User: The target is myoglobin from Ascaris suum: MATACVKSLESVQCGTCEKTIANGTEFYALLFDKHPDLRHYFKGNENLTGADVKKSDHFKKQGQRLLLACHVLAHLENDPASFKAYAREIVDPHLRMSVHLEPKLWSEFWPIWLDYLSTKESVDDATKNAWLALGKKFSDECLDHLKNLGQPH

The starting minibinder is: MSEEEKEEEEYFKELRKQLLRLARRLKKQVKTNPEKAEKYQEKYDTIIQYMKNADLPFTEKDL

Predicted complex (target, then binder):
Amino acid sequence: MATACVKSLESVQCGTCEKTIANGTEFYALLFDKHPDLRHYFKGNENLTGADVKKSDHFKKQGQRLLLACHVLAHLENDPASFKAYAREIVDPHLRMSVHLEPKLWSEFWPIWLDYLSTKESVDDATKNAWLALGKKFSDECLDHLKNLGQPH
Amino acid sequence: MSEEEKEEEEYFKELRKQLLRLARRLKKQVKTNPEKAEKYQEKYDTIIQYMKNADLPFTEKDL
Repeated sequence: MATACVKSLESVQCGTCEKTIANGTEFYALLFDKHPDLRHYFKGNENLTGADVKKSDHFKKQGQRLLLACHVLAHLENDPASFKAYAREIVDPHLRMSVHLEPKLWSEFWPIWLDYLSTKESVDDATKNAWLALGKKFSDECLDHLKNLGQPH
Repeated sequence: MSEEEKEEEEYFKELRKQLLRLARRLKKQVKTNPEKAEKYQEKYDTIIQYMKNADLPFTEKDL
């Protein structure tokens, strides 16, 4: 039986076709329009509007990766060992590439994700709470991993 | 190749590695946890399908 998180992802499929690629760029377009203070994490793209993001080959690829991560995390929700391992895998390339998110951003992603989902579907309280619970598990694990690596947490 | 193209290629390679490690972990669970083997097999198959849908290359040797 699919979880609430997995069911909610039916409206935001990931893949390599035009429609599924658009799902990912739409997330980043919302981020750029509603959260311009976060644009600085996207070196070379700091001045793009949401409309520019939707046309960007870079954000087509970034959107695919983001959606894929959200889909995989949702499918691992009921497997704590695999969920933990995958969350740590997501943190590691940020450190390797010197992308140092403020610790709070690992958790503050999830309200933005829910705002995005709300543009694609009606999100009831059960689905919202399921994503926030998953998001808390994800952020707790990411920050614990950063702590164990001697990084700001 | 530009710096941006190089960084994007590294992200793609890292994503592939992450999902392959996850797939190998799930495959091991199928063998070592017979009571939950069907559940782990379903998750494995799901991860493999996501890799295929994202055009992330792999062979049987990777798994």

Where do they meet?

Model: The structures and outcomes here are all computed predictions, not laboratory measurements. Binder helix 1 lies across a mostly helical surface, with Y11 against target R65 and M97, and L15, L19 and L22 along a hydrophobic strip including target L68, V72 and L76. Salt bridges flank it. From binder helix 2, Y50 hydrogen-bonds to target H71 and H75.

User: With L15Y, would the binder hold the target more firmly?

Model: Yes, it is predicted to hold far more firmly, and this variant becomes the current lead. In helix 1, the tyrosine rests against target R65 and L68, as the leucine does. With the same partners, the gain may come from a broad ring covering the arginine's long side chain and the neighbouring leucine better.

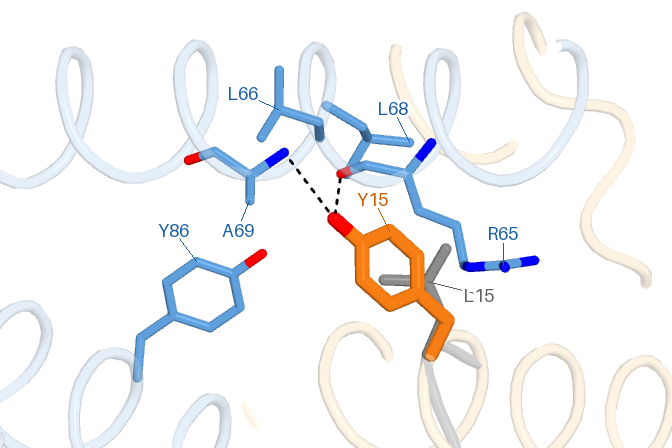
L15Y near target R65, L68 and Y86, with the old side chain gray, the new one orange and target residues blue. Throughout, dashed lines are the polar contacts of just the one model drawn; the discussion ignores those that don't recur across predictions.

User: Characterise the effect of K43H on binding.

Model: Very unfavourable: predicted binding suffers badly, so K43 stays. This helix 2 lysine hydrogen-bonds to the backbone of target H75 and lies against D79. Histidine trades both for contact with target L76, probably lacking lysine's flexible reach. New packing of binder L22 and R25 against target Y86 and A85, respectively, does not compensate.

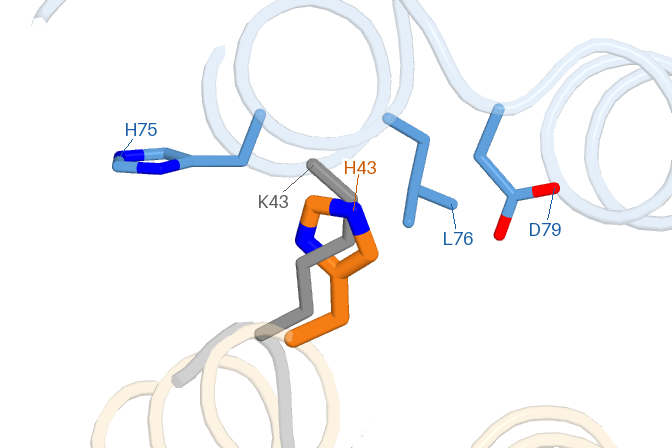
K43H beside target H75, L76 and D79.

User: Does Y15L+Y50A gain or lose affinity compared with the current lead?

Model: It loses a great deal of predicted affinity and is dropped. No reliable bound arrangement emerges. Reverting position 15 undoes the earlier gain, while alanine removes the ring and hydroxyl with which Y50 engages target C14, H71 and H75. Both may contribute.

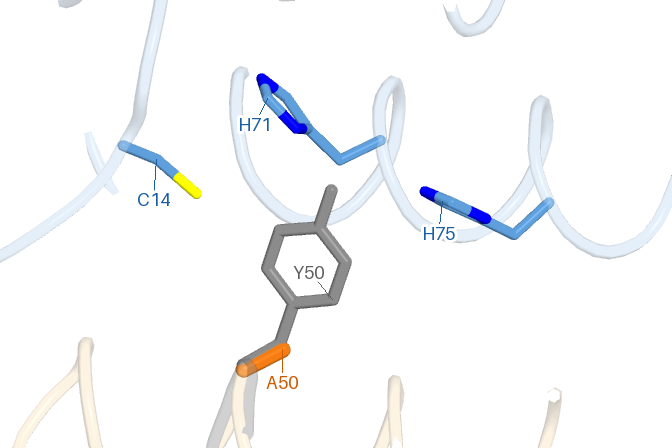
Y50A, overlaid on the earlier design's pose, with target C14, H71 and H75.

User: Is binding impaired by A54R?

Model: Yes, severely in the prediction, and the lead is unchanged. A54, in helix 2, only grazes target T16 and Q64. With arginine, the binder cannot be placed confidently. A long, positive side chain may be hard to accommodate near target K61, R65 and the hydrophobic L68.

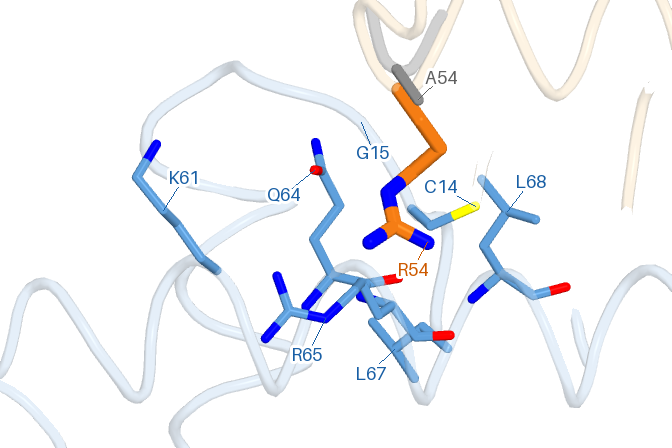
A54R, overlaid on the earlier design's pose, with target residues including K61, Q64, R65 and L68.

User: Would Q18N+I47V give a firmer hold?

Model: No, the modelled hold is about as firm as before, and neither is kept. In helix 1, asparagine preserves glutamine's hydrogen bond to the backbone of target E89. In helix 2, the smaller valine loses steady contact with target V72. Binder R25 also leaves target S82, and binder K17 nears the similarly charged target R96, with little net effect.

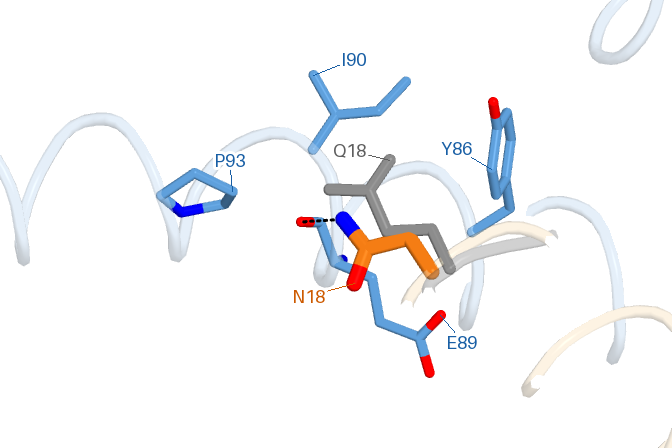
Q18N with target Y86, E89, I90 and P93.

User: How would you characterise Y11W+L22Y?

Model: Strongly unfavourable for predicted binding, so the lead stands. Both helix 1 residues actually gain partners: W11 adds target P93 and H94 to R65 and M97, and Y22 adds target S82 to L76. Binder N53 also forms a backbone hydrogen bond with target T16. These contacts do not explain the loss.

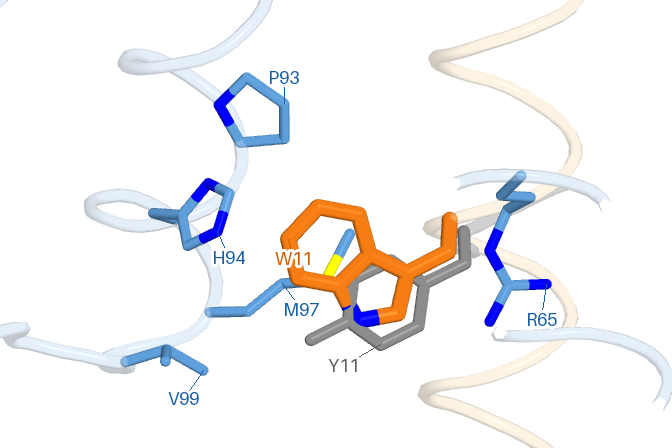
Y11W among target R65, P93, H94, M97 and V99.

User: Does E8D+R21I gain or lose affinity?

Model: Neither; computed affinity is about conserved, and the pair is not carried forward. In helix 1, the shorter D8 keeps contact with target K61 but exchanges a salt bridge to R65 for a hydrogen bond to H58. I21 only brushes target E89, where arginine packs. Binder E4 gains contacts with target N45 and H58, while binder K17 approaches the positive target R96. Gains and losses may cancel.

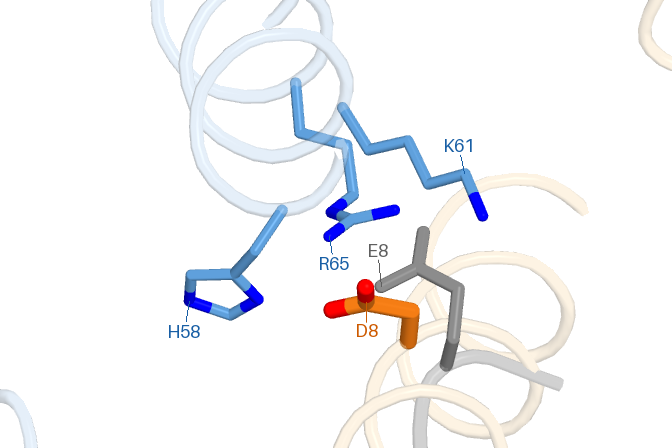
E8D beside target H58, K61 and R65.

User: Does K43Q+Y50S impair binding?

Model: Yes, predicted binding is greatly impaired, and the variant is discarded. No dependable pose is found. Glutamine removes the charge of K43 beside target D79, and serine is probably too short to replace Y50 against target H71 and H75, despite its hydroxyl. Their separate costs are unknown.

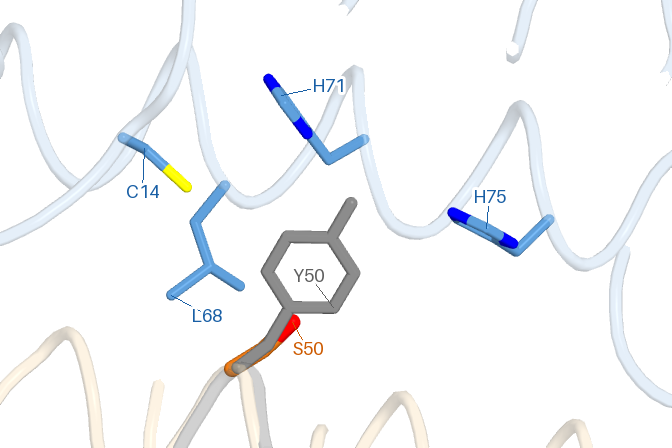
Y50S, overlaid on the earlier design's pose, with target C14, L68, H71 and H75.

User: Would the binder grip more firmly with D55A?

Model: No, the expected grip is about the same, and D55 remains. This loop aspartate hydrogen-bonds to target T16 and packs against it, whereas alanine scarcely reaches it. The bond seems to add little, perhaps because water can satisfy the same groups.

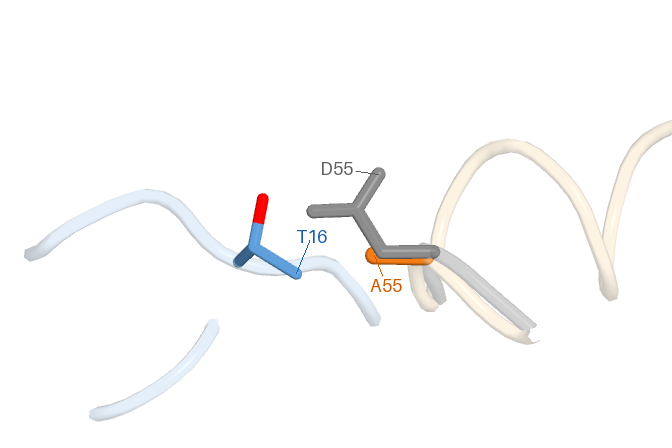
D55A next to target T16.

User: What effect does L19R+Y50L have?

Model: A very unfavourable one on predicted binding, so neither is adopted. The binder has no trustworthy placement. Arginine would put a charge where L19 meets the hydrophobic target L68, and leucine cannot make Y50's hydrogen bonds to target H71 and H75. Either could be responsible.

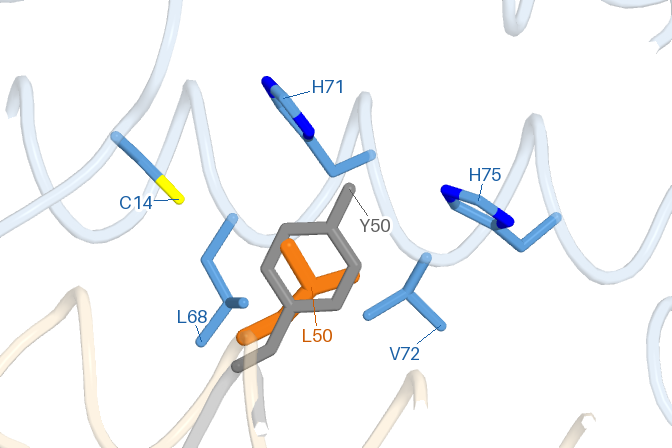
Y50L with target C14, L68, H71, V72 and H75.

User: Does Y11W+A54M gain or lose affinity against the current lead?

Model: It gains predicted affinity and becomes the current lead, retaining Y15. W11 again adds target P93 and H94 to its contacts. M54 nestles against target C14, G15, Q64 and L68, which suggests that this patch accepts a long, uncharged side chain. Binder L19 also picks up target V72. Neither substitution is isolated, though W11's presence here makes L22Y the likelier culprit in the earlier pairing.

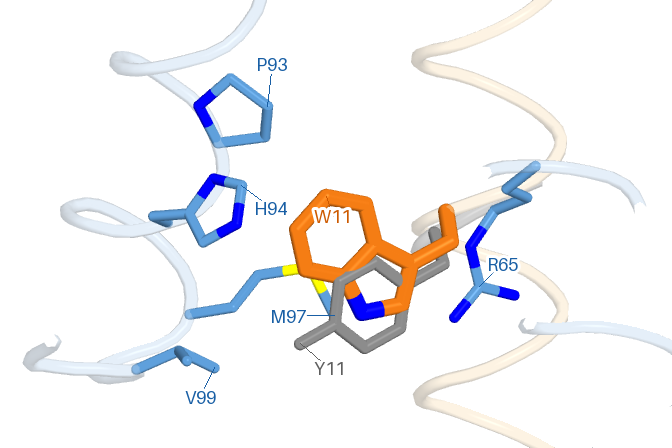
Y11W with target R65, P93, H94, M97 and V99.

User: Is binding impaired by E8D+E10I?

Model: Not at all; predicted binding is enhanced, and both join the current lead. D8 keeps the hydrogen bond to target H58 and contact with K61, adding packing against H58 and a salt bridge to R65. Nearby in helix 1, I10 touches target M97 as glutamate does, but may suit that nonpolar partner better. Binder E4 gains a hydrogen bond to target N45. Credit cannot be divided, especially as E8D also appears in a neutral pair.

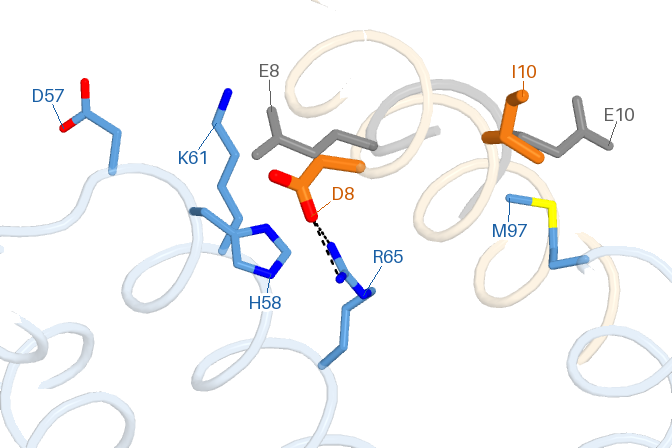
E8D+E10I with target D57, H58, K61, R65 and M97.

User: Would D8A+Y15L hold the target more firmly?

Model: No, less firmly by prediction, so the lead stays. A8 retains only target K61, losing the hydrogen bond to H58 and the salt bridge to R65. L15 keeps target L68 but loses R65. Binder E4 shifts its hydrogen bond from target N45 to the H58 backbone, and binder Q18 and L19 lose some packing. Weaker engagement of R65 from both positions is a plausible cause.

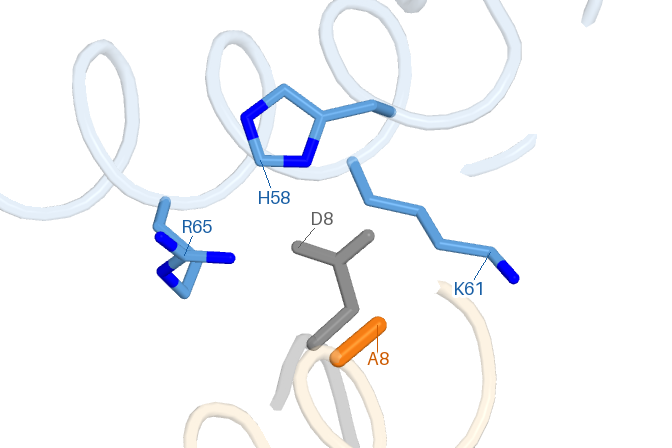
D8A beside target H58, K61 and R65.

User: Characterise the effect of F12L.

Model: Neutral: modelled binding is essentially unaltered, and F12 is retained. Its ring extends from helix 1 over target K61, Q64 and R65, while leucine merely skims R65. That packing apparently contributes little.

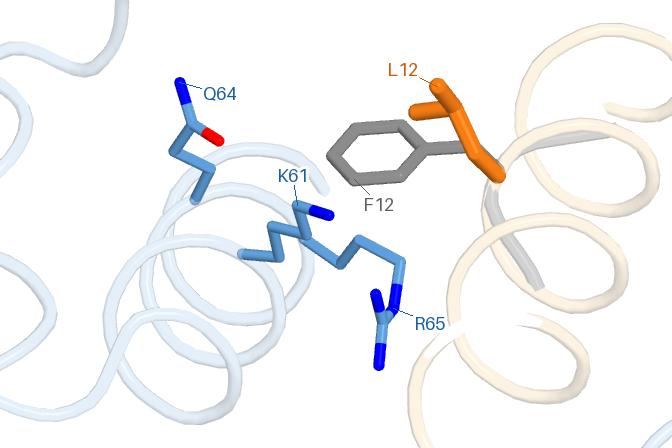
F12L with target K61, Q64 and R65.

User: Is affinity gained or lost with F12Y+L19Y?

Model: Predicted affinity is lost, and the variant is set aside. Y12 has no stable target contact. Y19 keeps leucine's partners, target L68, V72 and Y86, and adds a hydrogen bond to Y86. However, binder D8 loses its salt bridge to target R65, and binder Q18 loses contact with Y86. The extra bulk may shift helix 1, though either tyrosine could be the cause.

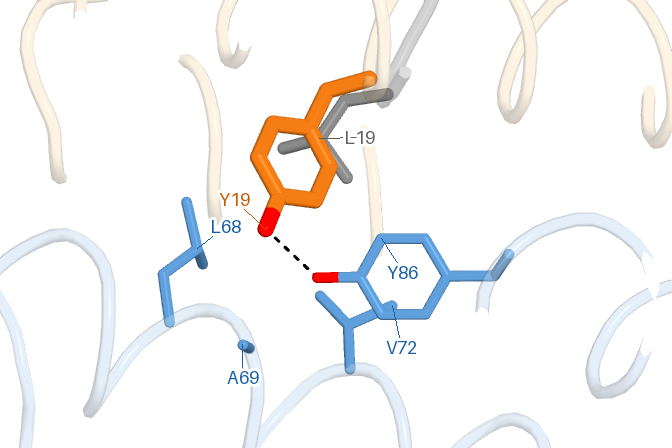
L19Y among target L68, A69, V72 and Y86.

User: Does F12Q+L19I impair binding?

Model: No, predicted binding is about preserved, and the lead is unchanged. Q12 hardly reaches target R65. I19 keeps target L68 but gives up V72 and Y86, while binder L22 gains contact with Y86, possibly compensating.

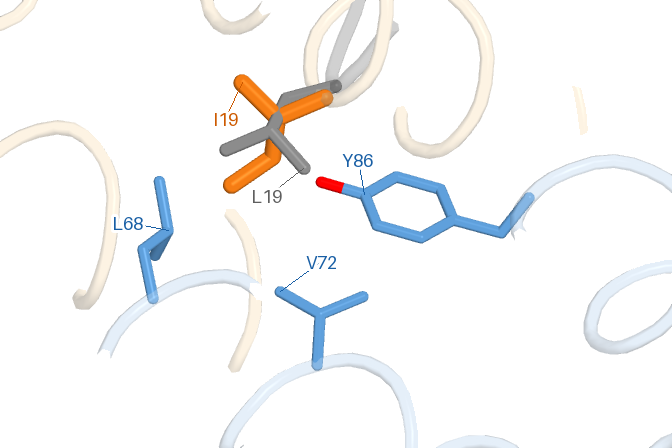
L19I with target L68, V72 and Y86.

User: Which design is best overall?

Model: The one carrying E8D+E10I+Y11W+L15Y+A54M, which has a confidently modelled interface and far better predicted binding than the start: MSEEEKEDEIWFKEYRKQLLRLARRLKKQVKTNPEKAEKYQEKYDTIIQYMKNMDLPFTEKDL

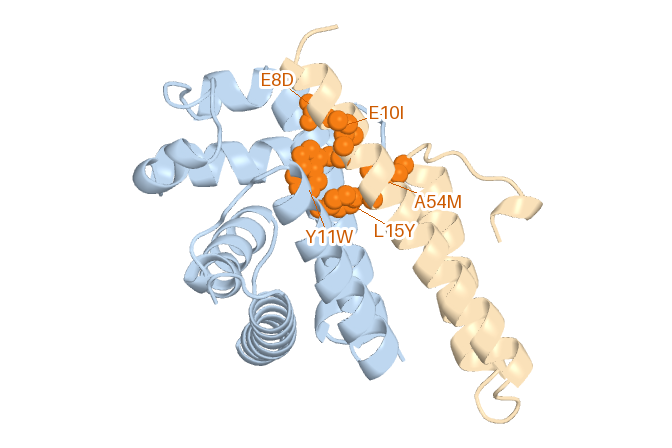
The whole final complex, with the target pale blue, the binder pale orange and side chains that differ from the start as orange spheres.

User: What does this target want from a binder?

Model: The predictions favor aromatic and nonpolar packing around target R65 and L68, bordered by polar contacts. Tyrosine at binder position 15 has the clearest support. W11 with M54, and D8 with I10, help as pairs, supplying a broad ring by target P93 and H94, a flexible nonpolar chain by C14 and L68, an acid by H58 and R65, and an aliphatic group by M97.

They also favor keeping binder K43 for the backbone of target H75, Y50 for target H71 and H75, and aliphatic residues at binder positions 19 and 22, although the evidence for 19, 22 and 50 comes only from paired substitutions. Binder positions 12 and 55 are more forgiving. Avoid histidine at 43 and arginine at 54, and be wary of replacing Y50, putting charge at 19, or placing tyrosine at 19 or 22.